# Shaping a minibinder against a phage protein

The target is an HK97 gp10 family phage protein from Paenibacillus.

Target sequence: MGGKGFDVSGLRKLLGNIRGAKQDTRRFIENCVKELANRLLAKVIPRTPSDSGVLRAGWQLGPVVWEANGSCSVELLNAVDYAPYVEYGHRTVNHMGWVEGRFMLTFSVEELERELPPLLERRLKQYLDRIWR

Starting binder: KKKKKKKKKKKKGKFRVRVDIEQIIKIFGKLFDKLIKLVKKLIKILEHDPDNKEEIEKYEKAILKTKKELYEVQGLDVEMEQDPYD

All structures and effects described here come from computation, and none has been checked by experiment.

## The binder's helices and second strand

The first mutant, with isoleucine in place of binder Phe28 and proline in place of Val78, is expected to leave affinity about the same. The smaller Ile28 gives up most of the ring's contacts, including target Tyr127, while Pro78 keeps target Leu116 and adds Leu36 and Leu120. Loss and gain may cancel, and the starting design remains the running best.

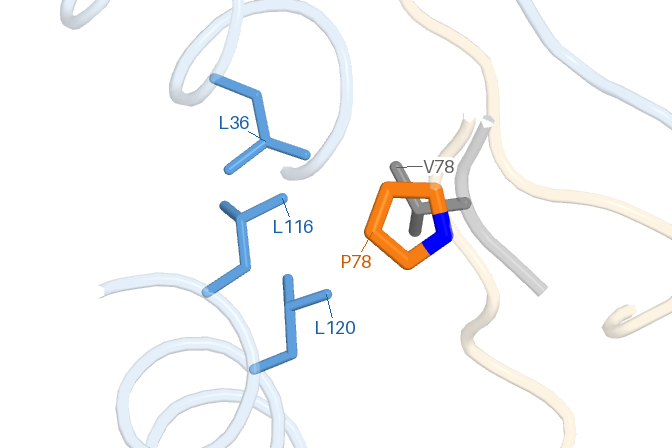
Proline in place of Val78 near target Leu36, Leu116 and Leu120, with the old side chain gray, the new orange and target residues blue. Here and below, any dashes link polar atoms that lie close in one sampled model; a bond that most other predictions lack is treated as absent in the text.

Aspartate in place of Glu60 and glutamate in place of Lys67, both in the second helix, make little difference to expected affinity. The shorter Asp60 lets go of target Phe6, while position 67 still lies against target Trp132 despite its reversed charge.

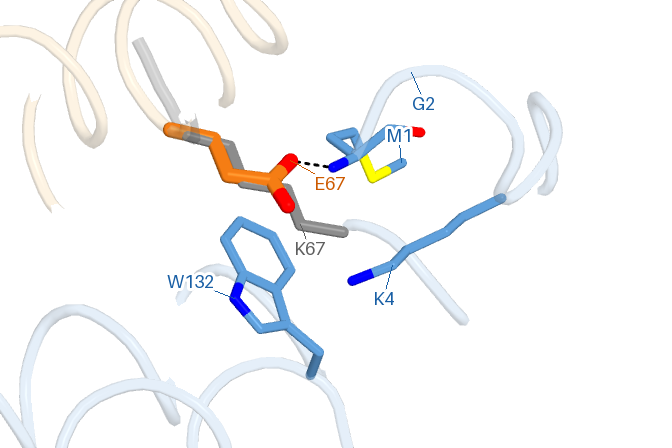
Glutamate in place of Lys67, with target Lys4 and Trp132.

Phenylalanine in place of Ile25, leucine in place of Ile36 and valine in place of Ile43 are expected to preserve affinity. Phe25 adds target Thr25 and Arg26, Leu36 trades target Leu15 for Arg19, and Val43 loses target Arg12. The first helix appears to tolerate these hydrophobic exchanges.

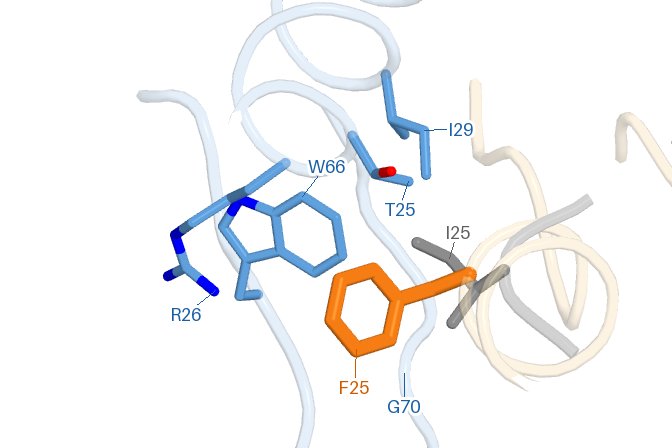
Phenylalanine in place of Ile25, with target Thr25, Arg26, Ile29 and Trp66.

Lysine in place of Leu35, alanine in place of Leu46 and serine in place of Glu60 are expected to reduce affinity sharply. Lys35 brings a charge against hydrophobic target Ile18 and Trp132, Ala46 shifts from target Val8 to Phe6, and Ser60 only grazes that same ring. Burying a charge and shrinking side chains could both be costly.

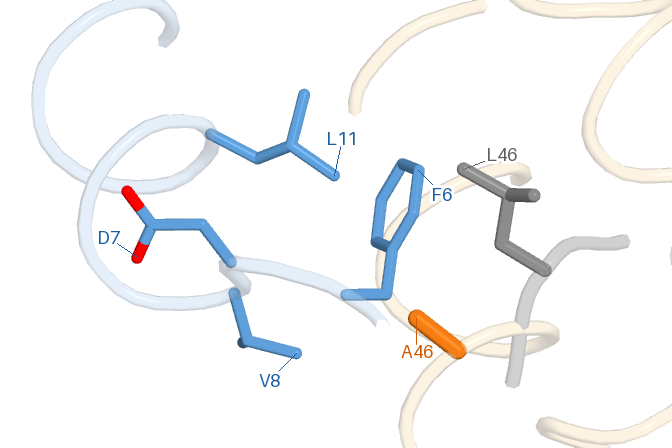
Alanine in place of Leu46, with target Phe6 and Val8.

With glutamate in place of Lys40 and alanine in place of Gln82, expected affinity holds steady. Glu40 turns a like-charge encounter with target Arg19 into a salt bridge, but Ala82 forfeits hydrogen bonds to target Glu87, Tyr88 and Thr106, perhaps offsetting it.

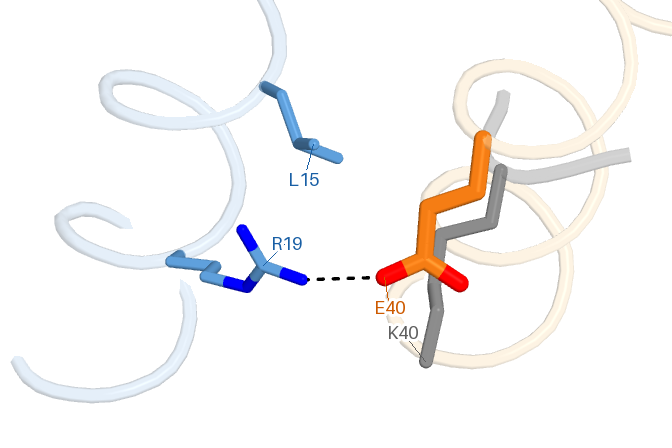
Glutamate in place of Lys40, with target Leu15 and Arg19.

## The loop before the first helix, and the helical face

Phenylalanine in place of Lys4, lysine in place of Arg18 and proline in place of Ile21 are expected to enhance affinity. Pro21 keeps target Ile29 and exchanges Cys32 and Val33 for Trp66 and Ser71. Lys18 loses the salt bridge to target Glu67 but adds Ser71, and position 4 makes no lasting contact. Proline may steady the loop, though its share is not isolated. All three substitutions enter the running best.

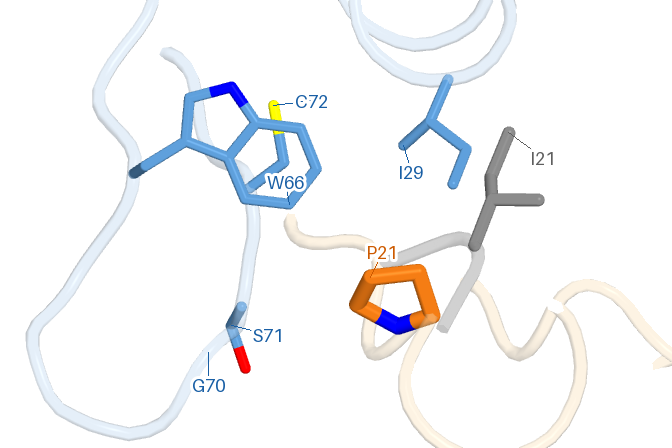
Proline in place of Ile21, with target Ile29, Trp66 and Ser71 and the old binder overlaid on the new pose.

Asparagine in place of Asp33, proline in place of Glu60 and leucine in place of Tyr71 are expected to reduce affinity. Leu71 still touches target Leu128 but loses tyrosine's hydrogen bonds to Leu128, Asp129 and Trp132. The salt bridge from position 33 to target Lys22 becomes a hydrogen bond, and Pro60, although it meets target Phe6, may strain its helix.

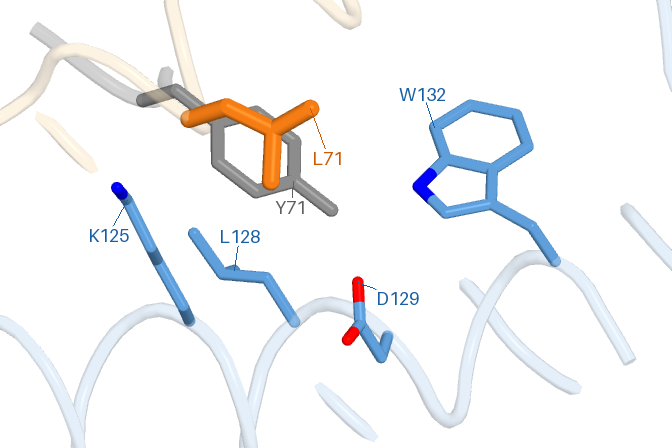
Leucine in place of Tyr71, with target Lys125, Leu128, Asp129 and Trp132.

Combining asparagine in place of Asp33 with phenylalanine in place of Leu35 and valine in place of Ile36 is expected to reduce affinity too. The bridge to target Lys22 again disappears, Val36 loses target Ile18 and Arg19, and the bulkier Phe35 finds no new partner. Asn33 is common to both setbacks, which suggests, without proving, that the charge matters.

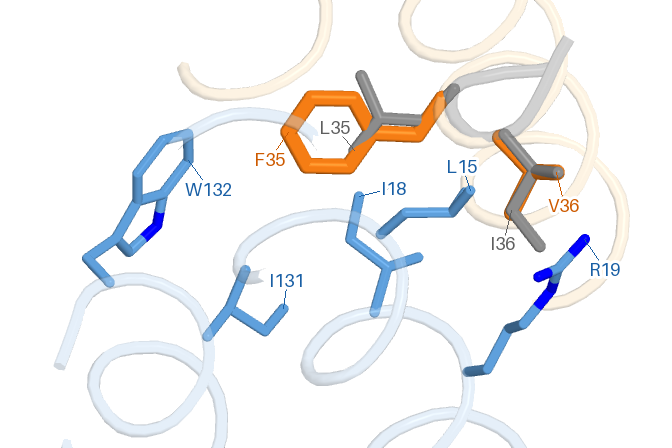
Valine in place of Ile36 and phenylalanine in place of Leu35, with target Leu15, Ile18 and Trp132.

## The first strand and the helical core

Tryptophan in place of Gly13, together with glutamate in place of Tyr71, leaves expected affinity essentially unchanged. Where glycine offers almost nothing, Trp13 covers a target patch including Trp59, Ala83, Pro84 and Tyr88. Glu71 loses tyrosine's interactions and sits near the like-charged target Asp129, so a gain may be masking a loss. Neither substitution is kept.

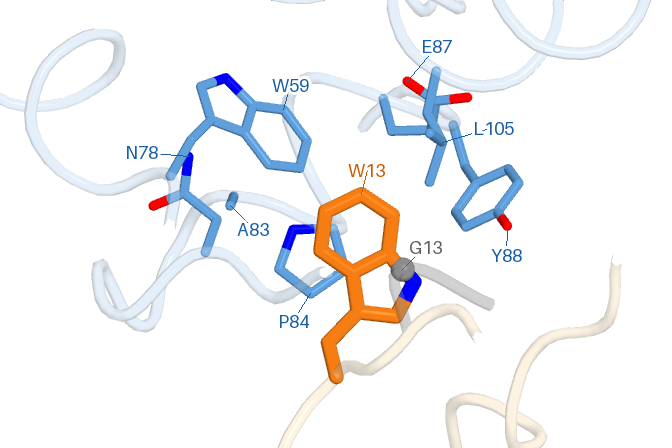
Tryptophan in place of Gly13, with target Trp59, Pro84 and Tyr88 and the old binder overlaid on the new pose.

For lysine in place of Arg16 and glutamate in place of Asp33, the expectation is similar affinity. Both conserve charge, which may be why: Lys16 keeps the salt bridge to target Glu67, though not to Glu75, and Glu33 still pairs with target Lys22.

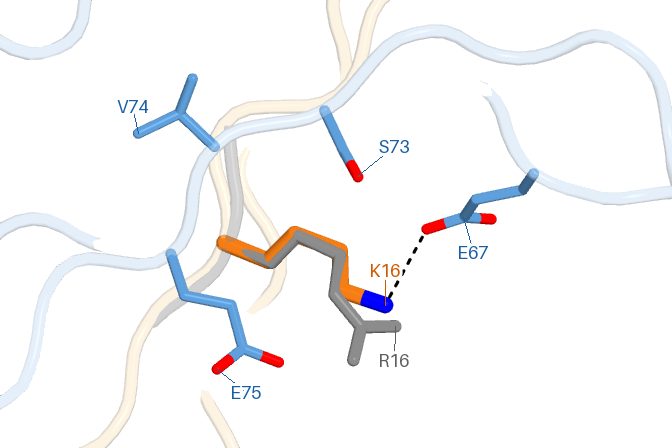
Lysine in place of Arg16, with target Glu67 and Glu75.

A mutant with tryptophan in place of Phe4, isoleucine in place of Leu35 and alanine in place of Leu76 is expected to reduce affinity. Trp4 stays off the interface and Ile35 retains target Ile18 and Trp132, but Ala76 no longer reaches target Cys32 and Leu120. That lost packing is a plausible cause, although the altered shape at position 35 could contribute.

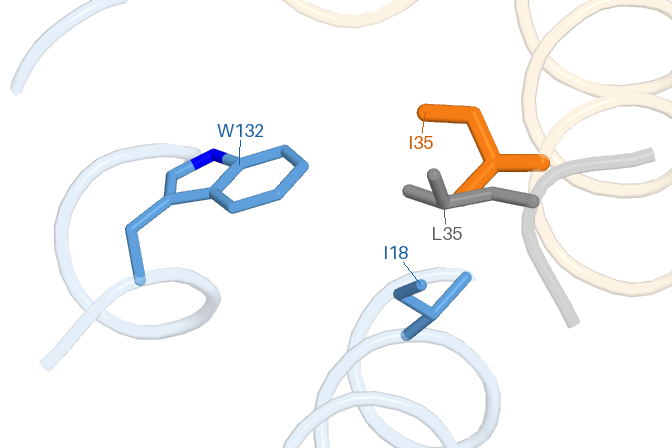
Isoleucine in place of Leu35, with target Ile18 and Trp132.

Tyrosine in place of Lys5, asparagine in place of Phe15 and isoleucine in place of Val39 have no clear effect on expected affinity. Asn15 keeps the backbone hydrogen bond to target Leu76 but sheds the ring's contacts with target Leu40, Leu105 and Val109. The binder's Gln82 and Pro84 pick up the latter two, possibly compensating. Tyr5 has no stable partner, and Ile39 meets the same target leucines as valine.

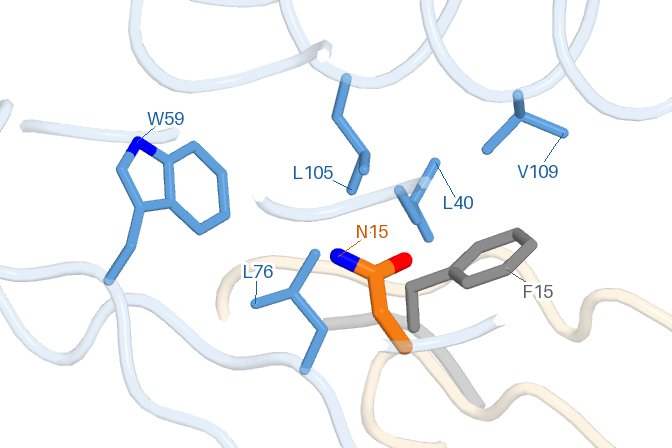
Asparagine in place of Phe15, with target Leu40, Leu76, Leu105 and Val109.

Putting aspartate in place of Lys6 and proline in place of Leu70 is expected to reduce affinity. Position 6 has no lasting contact either way, whereas Pro70 loses target Leu128, and the binder shifts on the target. Proline lacks the backbone hydrogen that a helix needs, so it probably distorts this segment.

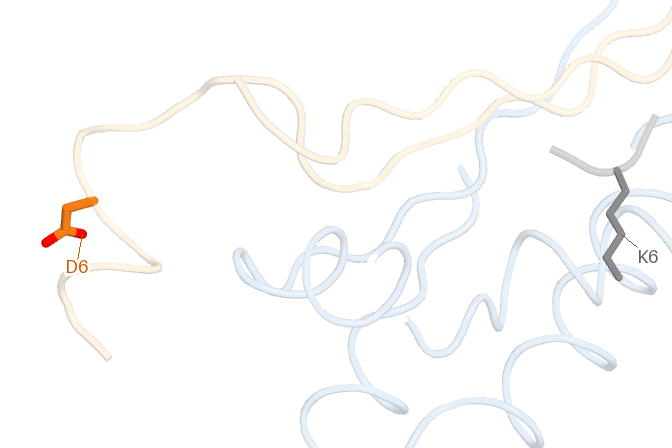
Aspartate in place of Lys6, with the old binder overlaid on the new pose and no target residue near enough to draw.

## Along the two strands

Isoleucine in place of both Gly13 and Val17 is expected to enhance affinity. Ile13 settles against target Trp59, Ala83, Pro84 and Glu87 and forms a backbone hydrogen bond with Asn78. Ile17 keeps valine's contacts with target Leu36, Ala37 and Val74. Isoleucine favors strands, so it may extend the pairing while covering hydrophobic surface. The new contacts point to position 13, but neither substitution is tested alone. Both join the running best.

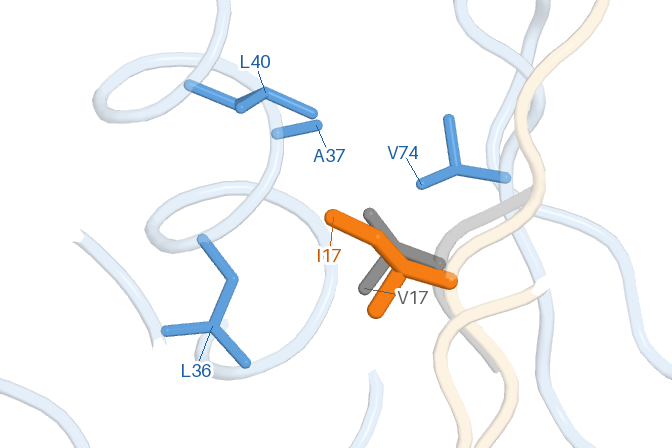
Isoleucine in place of Val17, with target Leu36, Ala37 and Val74.

Threonine in place of Arg16, glutamate in place of Ile25 and isoleucine in place of Gln82 are expected to reduce affinity. Thr16 loses the salt bridge to target Glu75, Glu25 abandons target Arg26 and Ile29, and Ile82 cannot hydrogen-bond to target Tyr88. From this mutant alone, any of these could be responsible.

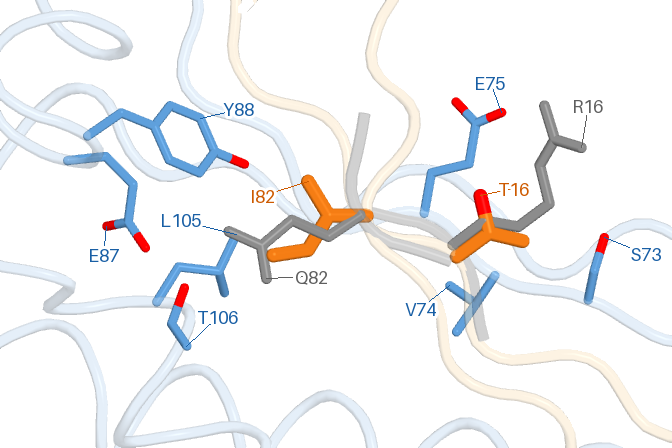
Isoleucine in place of Gln82 and threonine in place of Arg16, with target Glu75, Tyr88 and Leu105.

With arginine in place of Lys12 and threonine in place of Arg16, affinity is expected to stay level. Arg12 only brushes target Ala79, and Thr16 again loses its bridge, while binder Lys18 gains one to target Glu67. Arg16 therefore seems dispensable here.

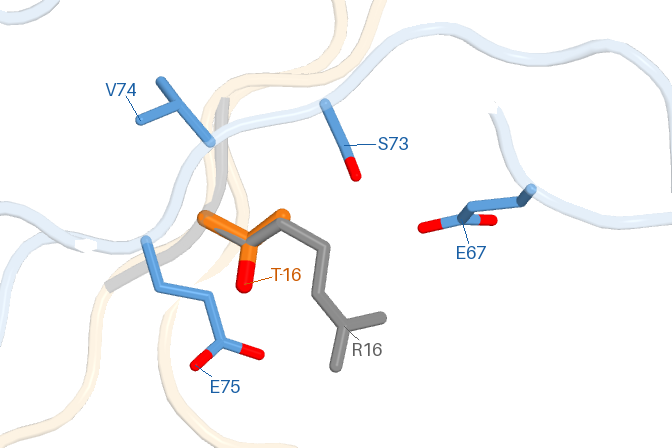
Threonine in place of Arg16, with target Glu67, Ser73 and Glu75.

Together, lysine in place of Arg16 and leucine in place of both Ile17 and Pro21 are expected to reduce affinity. Lys16 moves its bridge from target Glu75 to Glu67, Leu17 trades packing against target Ala37 for Val74, and Leu21 adds target Cys72. These contacts do not explain the drop; losing proline's rigidity or isoleucine's strand preference might.

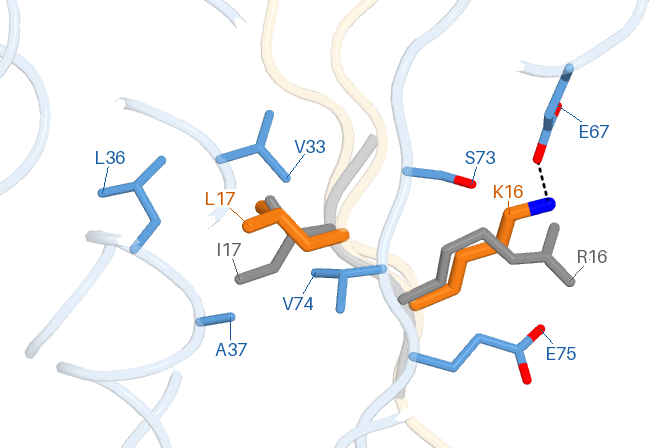
Leucine in place of Ile17 and lysine in place of Arg16, with target Leu36, Ala37, Glu67 and Glu75.

Arginine in place of Lys12 and isoleucine in place of Gln82 bring no appreciable change in expected affinity. Arg12 again sits loosely, and Ile82 keeps target Leu105 without the hydrogen bond to Tyr88. Since Thr16 and Ile82 are each tolerated alongside Arg12, Glu25 becomes the likeliest cause of the earlier loss.

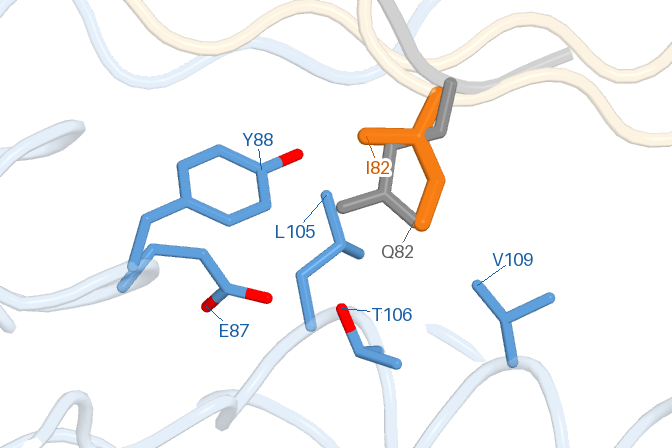
Isoleucine in place of Gln82, with target Tyr88 and Leu105.

## The whole interface

The best design carries Phe4, Ile13, Ile17, Lys18 and Pro21. This set is expected to enhance affinity over the start, and the interface is predicted with confidence.

Final binder: KKKFKKKKKKKKIKFRIKVDPEQIIKIFGKLFDKLIKLVKKLIKILEHDPDNKEEIEKYEKAILKTKKELYEVQGLDVEMEQDPYD

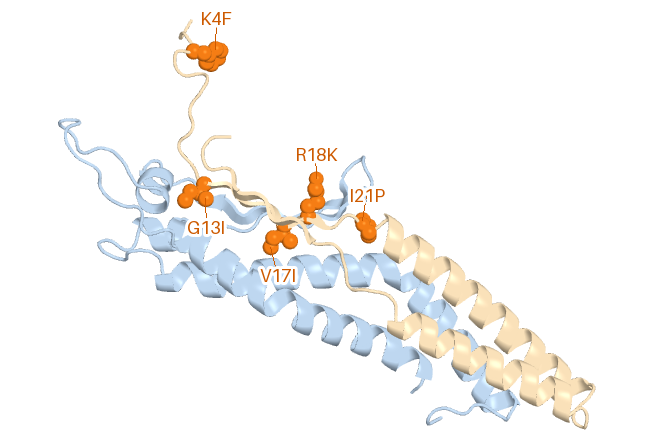
The final complex, with the target pale blue, the binder pale orange and the substituted side chains as orange spheres.

The predictions favor a first strand that pairs with the target's backbone from Cys72 to Asn78, with isoleucines at binder positions 13 and 17 and proline at 21. They also favor a hydrophobic helical face, including binder Ile25, Leu35, Ile36, Leu46 and Leu70, with Leu76 in a loop beyond. An acidic residue at 33 suits target Lys22, and tyrosine at 71 supplies both packing and hydrogen bonds around target Leu128 and Asp129. Binder positions 16 and 82 are more forgiving.

Although the evidence comes from combined substitutions, the predictions argue against charges at binder positions 25 and 35, proline in the second helix, neutralizing position 33, and trimming Leu46 or Leu76 to alanine.